The binder covers a surface of a TF-B3 domain-containing protein from Byttnerioideae that is formed by the strands near the C-terminus, the leucine-rich turn between them and a neighbouring charged loop.

Target sequence: MTLFSKPLTKSDVEKSLLIPTHSFNTLPLEEGQFFNMNVVDSAGNAWTFPCFIQQNNDEIKGPSVISVGWLKFLHNKDVRVGDTVFLYQISLDDNCTGTQFRIEVKRKIRLLGQDIWAAVDQ

Starting nanobody (VHH) sequence: QVQLVESGGGLVQPGGSLRLSCAASGFTISDYFTIWVRQAPGKGPEWIAYITASGKINRDDSTKGRFTISRDNAKNTLYLQMTSLKPEDTALYYCAREADPDDDREYRGPGTQVTVSS

Modelled complex:
């Protein structure tokens, strides 16, 4: 189940990934909190992203966002501005006590009148 | 005058091998993301493998052990080596380049037909 997707901005690629807090209805998220997001990528590698909940940086009061420290994940990948990140929540069953996420980054290639989504996070 | 031209398709028996070539002109292939895509009759297009500008290779899982993408920068040519071919690999195979950031144009060749049949 896709929780979140967006085209990546320059700031997302160079600094931190910004996610709207409403994408995480099932988490008790408060402004000013730090937490760790545990994700698995398309190759099955596990990552821990440090996250911080902050006010949107616009001049006008906006909704809170999650700033995700993911630059180590981007290292050695051909991810660039305009690629689309997808974040999925993985259902935990049995004795699992935490929430696990899956992350993908894909590039949209328009061919033959259709959009082809190529994985660029592998 | 960007141009991509595929060649090397044909009729082959199951278990056979083919090497597809894609001659590029009007741009340097090592500067761009380049990709092989196929389209079987009655199906949507399906990407197979790509090389990024930095030279990183990714392959779709369905053909990962059988198809290998490569390029020869001196010849400005992209390749797809196909082995252990199956009838389900029958399709029109295209090579393509990513569009420029402010451009919706398709940069692909006319395709080369691969038919796997006894």
């Amino acid at each position: 189940m896709t929780l979140f997707s967006k085209p990546l901005t320059k700031s997302d690629v160079e600094k931190s990934l910004l996610i709207p807090t409403h994408s995480f209805n099932t988490l008790p998220l408060e402004e000013g909190q730090f937490f760790n997001m545990n994700v698995v990528d398309s190759a099955g590698n596990a990552w821990t992203f440090p996250c911080f909940i902050q006010q949107n940086n616009d001049e006008i009061k906006g909704p809170s966002v999650i700033s995700v420290g993911w630059l180590k994940f981007l290292h050695n990948k051909d991810v660039r501005v305009g690629d689309t990140v997808f974040l999925y929540q993985i259902s935990l069953d049995d004795n699992c006590t935490g929430t696990q996420f899956r992350i993908e980054v894909k590039r949209k290639i328009r061919l033959l009148g259709q959009d082809i989504w190529a994985a660029v996070d592998q | 005058q960007v141009q991509l031209v595929e060649s090397g398709g044909g009729l082959v028996q199951p278990g056979g091998s083919l090497r597809l070539s894609c001659a590029a002109s009007g741009f340097t292939i090592s500067d761009y993301f380049t990709i092989w895509v196929r389209q079987a009759p009655g199906k949507g297009p399906e990407w197979i493998a790509y090389i990024t500008a930095s030279g990183k290779i990714n392959r779709d899982d369905s053909t990962k052990g059988r198809f290998t993408i490569s390029r020869d920068n001196a010849k400005n040519t992209l390749y797809l080596q196909m082995t252990s071919l199956k009838p389900e690999d029958t399709a029109l195979y295209y090579c393509a380049r990513e569009a420029d950031p402010d451009d919706d144009r398709e940069y692909r060749g006319p395709g080369t037909q691969v038919t796997v049949s006894s």

All structures and binding outcomes here are computed predictions, and none comes from an assay. Numbering is sequential along each chain and follows no antibody scheme.

In the starting model, binder framework residues V37, Q39, P45, W47, Y94 and R108 surround target L111, L112, Q114 and I116, while F33 of CDR1 rests on target I109 and A118. In CDR2, Y50 hydrogen-bonds to the backbone of target A119, T52 and S54 to target D78, and K56 to the backbone of target N76. In CDR3, A96 touches target L111, E98 forms salt bridges with target R80 and R107, and E106 lies against the turn. Each step modifies the template, the best design so far, which is initially this nanobody.

Step 1 makes the binder substitution I29L, and the call for predicted binding is flat. Neither isoleucine nor leucine makes a lasting target contact from this CDR1 position, so exchanging the two isomers probably matters little to the interface.

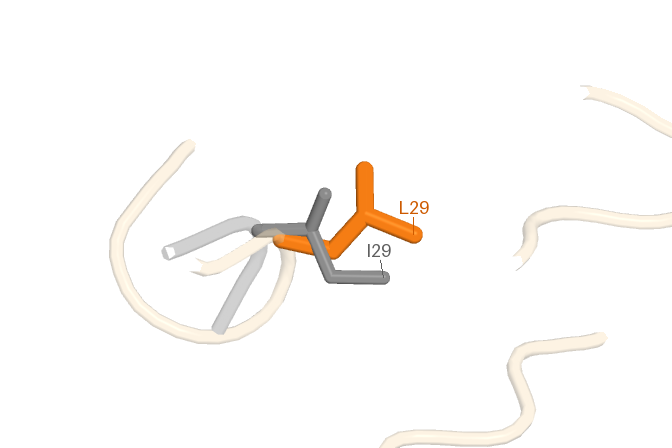
The I29L site, with the old side chain in gray and the new in orange; target residues, blue in close-ups, are too distant to be drawn here. The close-ups each come from a single predicted structure, whose polar contacts are dashed; the text goes by what most predictions agree on, which may be fewer bonds.

Step 2 introduces E106R, and the variant is expected to roughly match the template as a binder. The glutamate lies against target R110 and L111 and hydrogen-bonds to the backbone of L112 and G113, whereas arginine holds no stable contact. Binder E98 also loses its salt bridge to target R107. New contacts may compensate: binder F33 reaches R107, and binder W47 and N58 engage target A119.

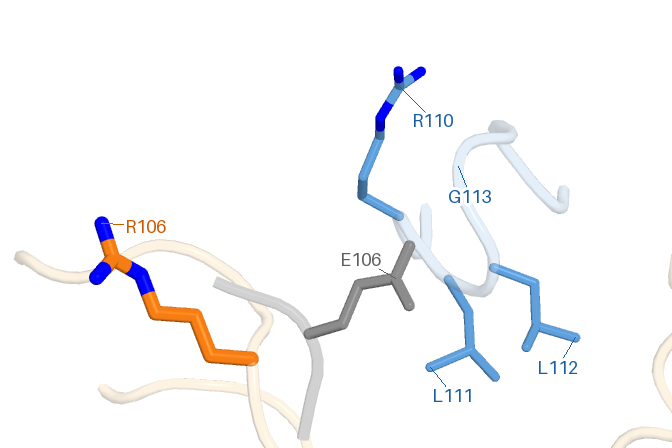
E106R with target R110, L111, L112 and G113.

With Y50L, N58Y and E106Y in step 3, the modelled association seems to deteriorate. Leucine cannot supply the side-chain hydrogen bonding of Y50 near target A119, and bulky rings replace N58, which grazes target Q122, and E106 at the turn. The variant has no reliable placement on the target, and the loss cannot be assigned to one substitution.

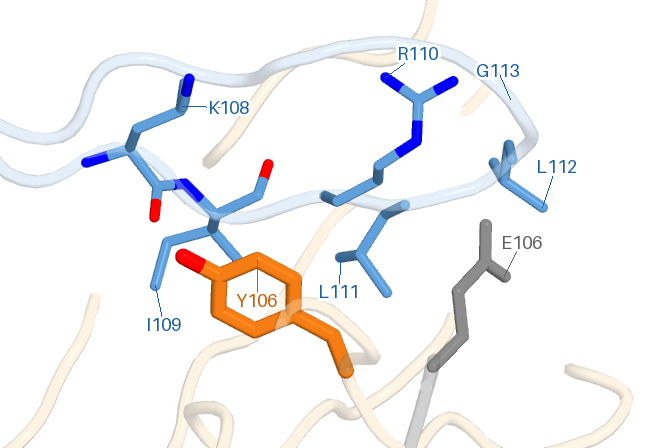
E106Y, laid onto the template's pose, with target K108 through G113.

Binding-wise, the K56E variant of step 4 is predicted to be essentially unchanged. The lysine's hydrogen bond to the backbone of target N76 gives way to glutamate packing against target Q122, and other packing contacts are both gained and lost. Tolerance of the reversal suggests that this template does not depend on a positive charge here.

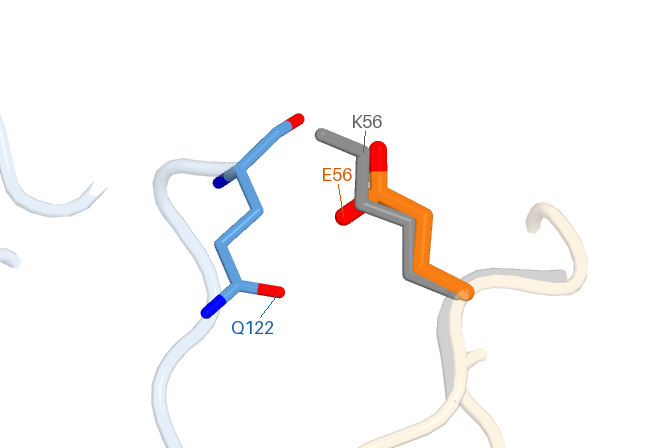
K56E with target Q122, the old binder laid onto the new pose.

For T52Y, S54R and E106L in step 5, the computed call is that binding is sharply down. The small hydroxyl residues that hydrogen-bond to target D78 become much larger, and leucine cannot accept the backbone hydrogen bonds at the turn. Crowding and lost polar pairing are plausible causes, although no dependable pose is available to show them.

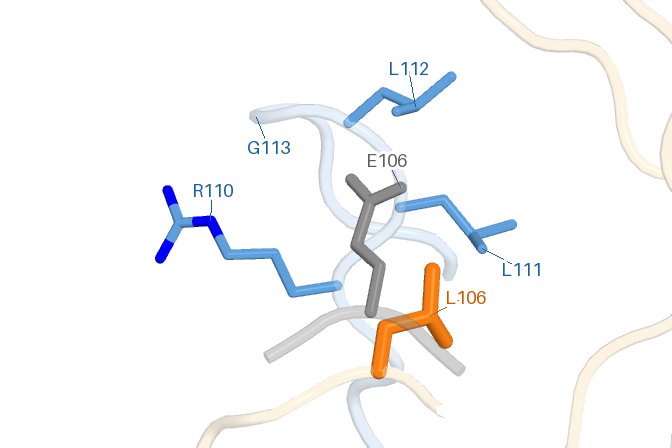
E106L beside target R110 through G113.

If Y50V, A96L and E106I go ahead, as in step 6, the template is predicted to remain by far the better binder. Aliphatic side chains replace residues that bond to the target backbone at A119, L112 and G113, while the alanine against target L111 grows. The binding geometry is uncertain, but added hydrophobicity apparently does not make up for the original fit.

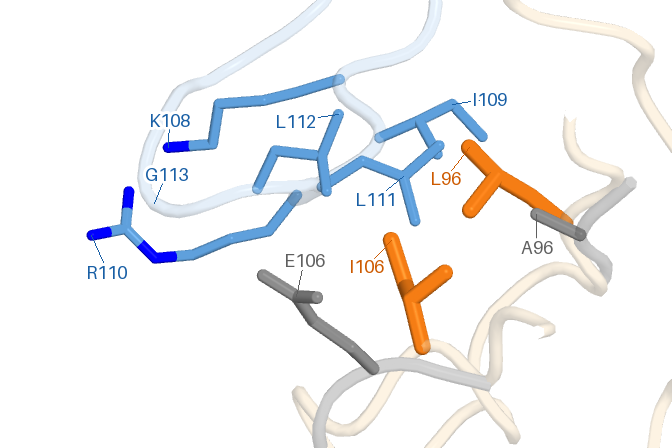
E106I and A96L, laid onto the template's pose, with target K108 through G113.

With I29L, A99G and R105K in step 7, the computed association seems to hold. None of these CDR1 and CDR3 positions engages the target consistently before or after substitution, which probably explains their tolerance.

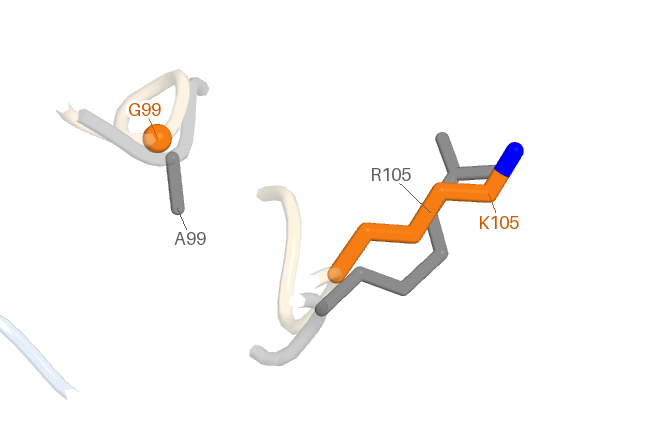
A99G and R105K, with no target residue near enough to draw.

In step 8, the T28S variant is about unchanged in predicted binding. It removes a methyl group from a CDR1 position where neither residue has a persistent target contact. The starting design remains the template.

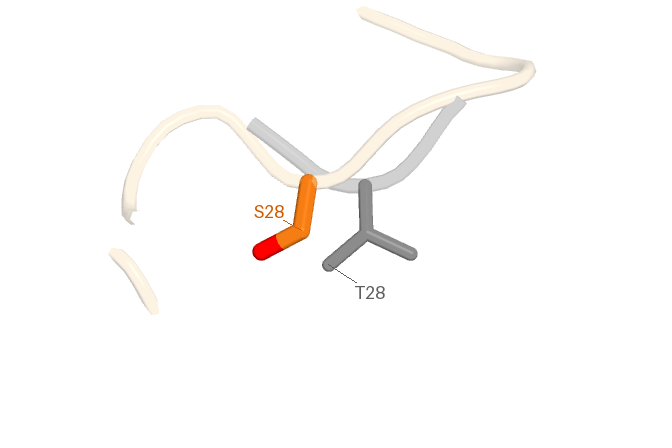
T28S, with no target residue within drawing range.

Step 9 tests E106Q, and predicted binding is down. Glutamine keeps the shape of glutamate but loses the charge that suits backbone NH groups, such as those of target L112 and G113, and the variant finds no convincing pose. Yet arginine is tolerated here in step 2, so loss of the carboxylate and its contacts does not fully explain the result.

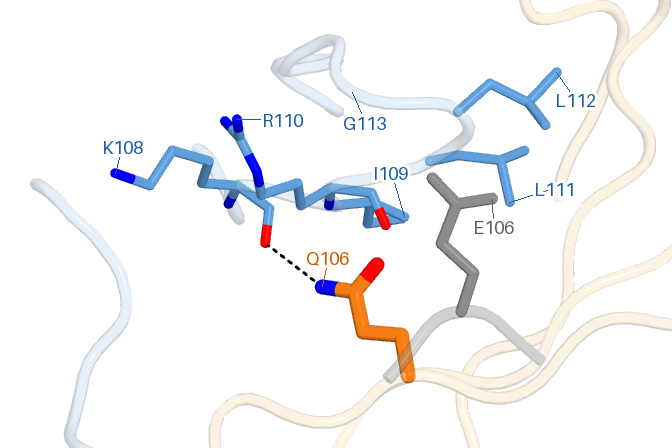
E106Q with target K108 through G113.

Step 10 combines T52R, K56S and E98Y, and the template is expected to stay the better binder. All three original residues face the target's charged loop: T52 bonds to D78, K56 to N76, and E98 to R80 as well as strand residue R107. Tyrosine cannot form the salt bridges of E98, but their share of the loss is unknown, and the new contacts cannot be placed reliably.

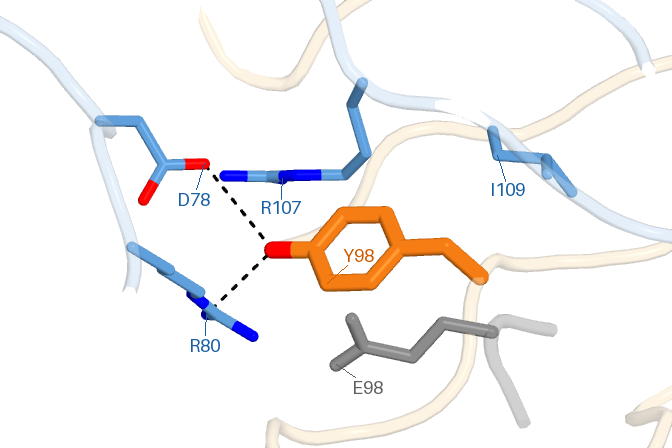
E98Y with target D78, R80, R107 and I109.

With K56H in step 11, the modelled association seems to improve. Histidine gives up the hydrogen bond to target N76 and packs against target D78. Binder F33 gains target R107, and binder W47 and N58 gain target A119, while the E98 salt bridge to target R107 and E106 packing on target R110 are lost. The compact ring may let CDR2 settle more favorably, although similar shifts bring no benefit in step 2. K56H is carried forward in the new template.

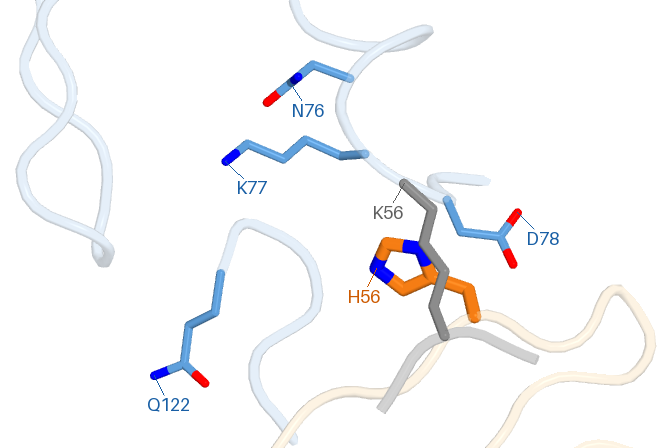
K56H with target N76, K77, D78 and Q122.

The step 12 variant, carrying I29L, H56K and A99G, is impaired in predicted binding. The restored lysine bonds to the backbone of target N76 and Q122, but binder N58 loses its hydrogen bonds to target A119 and V120. L29 still lacks a stable contact, and G99 only brushes target R80. The reversion is the likeliest cause, since the other substitutions are tolerated in step 7.

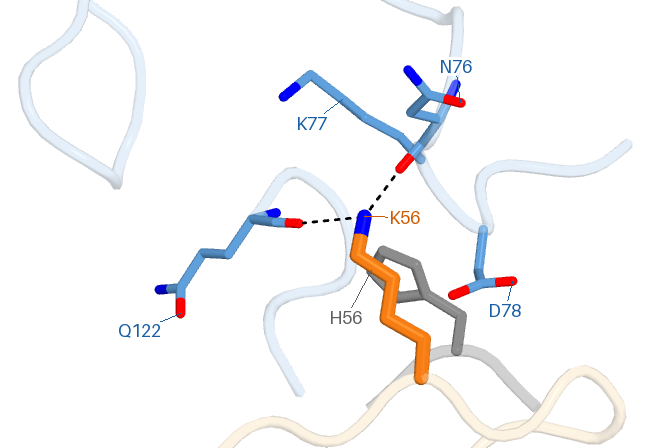
H56K beside target N76, K77, D78 and Q122.

For F33Y, Y50A and A96D in step 13, the call is a large fall in predicted binding. The substitutions add a hydroxyl to the ring on target R107 and I109, remove the ring on target A118 and A119, and put a charge beside target L111. Burying an aspartate against leucine could be costly, but the variant has no trustworthy pose and the effects are not separated.

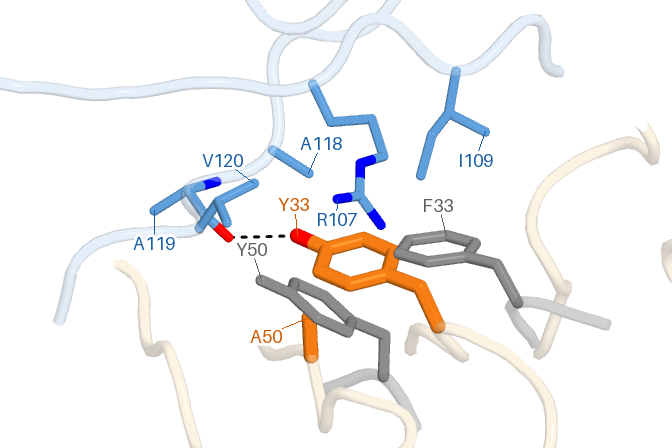
F33Y and Y50A with target R107, I109, A118, A119 and V120.

If H56R is made alone, as in step 14, the template is predicted to be the better binder. Arginine retains packing on target D78 and adds a hydrogen bond to the backbone of target N76, and binder E106 regains target R110. These contacts do not explain the decline.

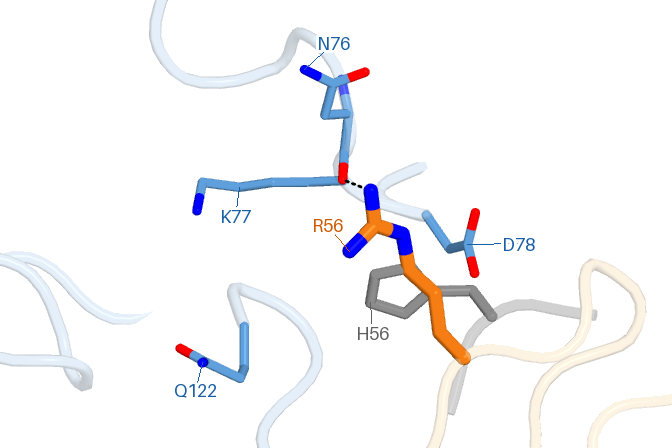
H56R with target N76, K77, D78 and Q122.

With Y50W in step 15, the computed association seems to deteriorate greatly. Tyrosine lies on target A118 and A119 and bonds to the A119 backbone, whereas the tryptophan variant cannot be positioned with confidence. The larger indole may be unable to fit against the strand while preserving that bond.

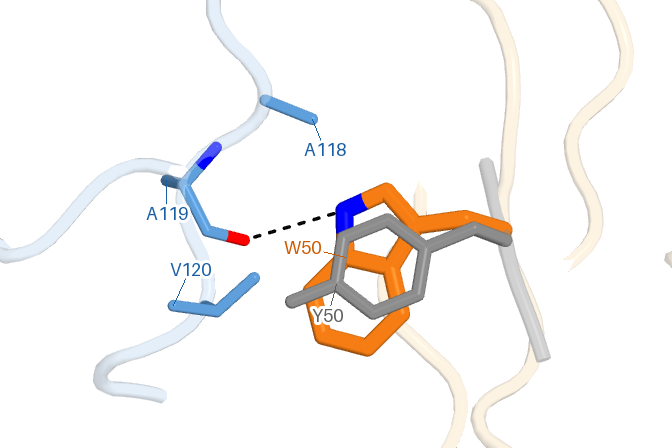
Y50W with target A118, A119 and V120.

Step 16 brings together Y50N, H56R and A99Q, and binding-wise the variant is predicted to be greatly improved. N50 keeps the hydrogen bond to target A119 without the ring's packing, and binder F33 now lies on target A118 and V120, perhaps using the vacated space. R56 trades packing on target D78 for N76 and K77 and bonds to the backbone of N76 and Q122, despite the nearby positive charge of K77. Q99 packs against target R110 and bonds to its backbone, where alanine has no lasting contact.

Because H56R alone is unfavorable, the gain presumably comes from Y50N, A99Q or their interplay with arginine. All three substitutions enter the template.

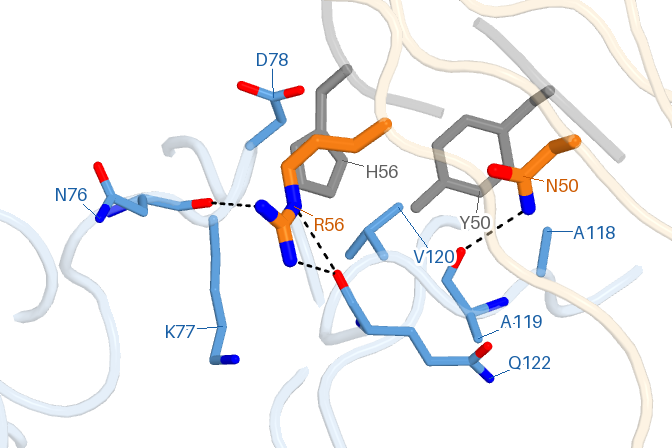
H56R and Y50N with target N76, K77, D78, A118, A119, V120 and Q122.

For N58V in step 17, predicted binding is steeply down. In the template, N58 hydrogen-bonds to the backbone of target A119, D121 and Q122. Valine still touches A119 and Q122 but has no polar side-chain group, and new bonds from binder R56 to target K77 and V120 apparently fail to compensate. This single substitution suggests that the amide anchors the target's C-terminal tail.

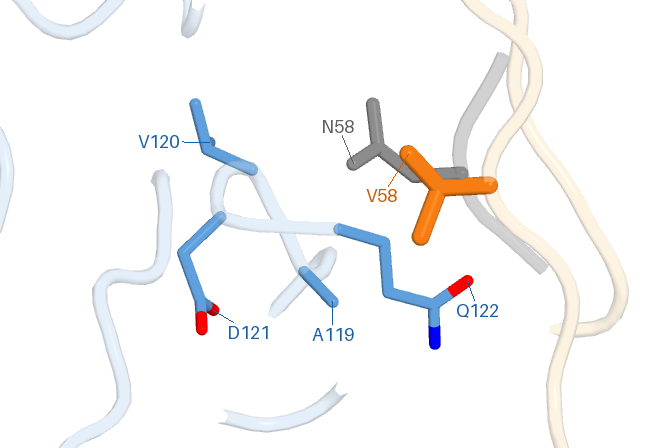
N58V with target A119, V120, D121 and Q122.

Step 18 applies N50Y, R56K and Q99G, and the template is expected to be much the better binder. Tyrosine regains its packing on target A118 and A119, while binder N58 loses packing on target A119 and V120. Lysine keeps the bond to target N76 but not Q122, and glycine exchanges the target R110 contact for a backbone hydrogen bond to target R80. The result supports the step 16 combination without isolating any member.

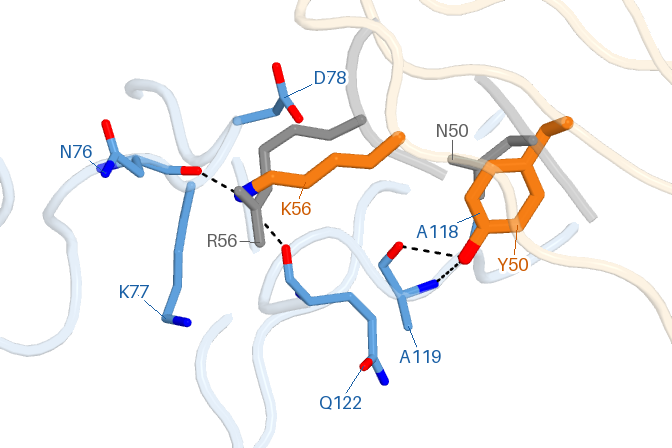
R56K and N50Y with target N76, K77, D78, A118, A119 and Q122.

The best design overall is that of step 16, which differs from the start by Y50N, K56R and A99Q. It is predicted to bind far better than the starting nanobody, with moderate confidence in the modelled interface.

Final sequence: QVQLVESGGGLVQPGGSLRLSCAASGFTISDYFTIWVRQAPGKGPEWIANITASGRINRDDSTKGRFTISRDNAKNTLYLQMTSLKPEDTALYYCAREQDPDDDREYRGPGTQVTVSS

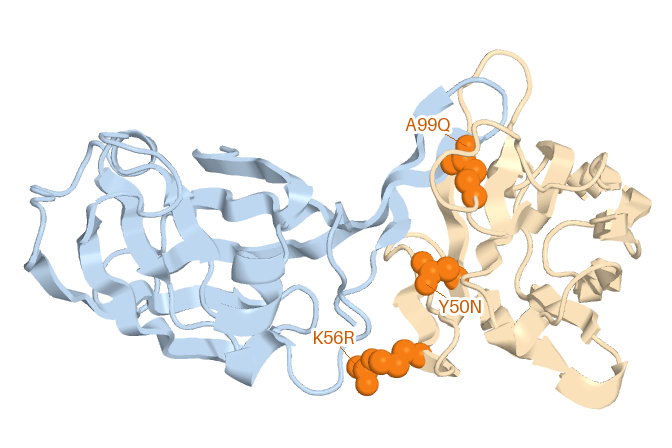
The whole final complex, with the target in pale blue, the binder in pale orange and the side chains that differ from the start as orange spheres.

For this target, the predictions favor hydrophobic cover combined with polar side chains that reach exposed backbone. Binder V37, P45, Y94 and the small A96 cover the patch of target L111, L112 and I116, while aromatic F33 and W47 lie along the strands. Hydroxyls at binder 52 and 54 suit target D78, and an acid at 98 suits target R80 and R107, although none of these positions is varied alone.

Along the target's tail, the clearest preference is for asparagine at binder 58. Asparagine at 50, arginine at 56 and glutamine at 99 are favored as a set, whereas histidine is preferred at 56 alongside Y50 and A99. Glutamate is worth keeping at 106, though arginine is tolerated, and conservative substitutions at 28, 29 and 105 offer no evident gain. The predictions disfavor tryptophan at 50, valine at 58, glutamine at 106, and combinations that replace several hydrogen-bonding residues with bulky or aliphatic ones.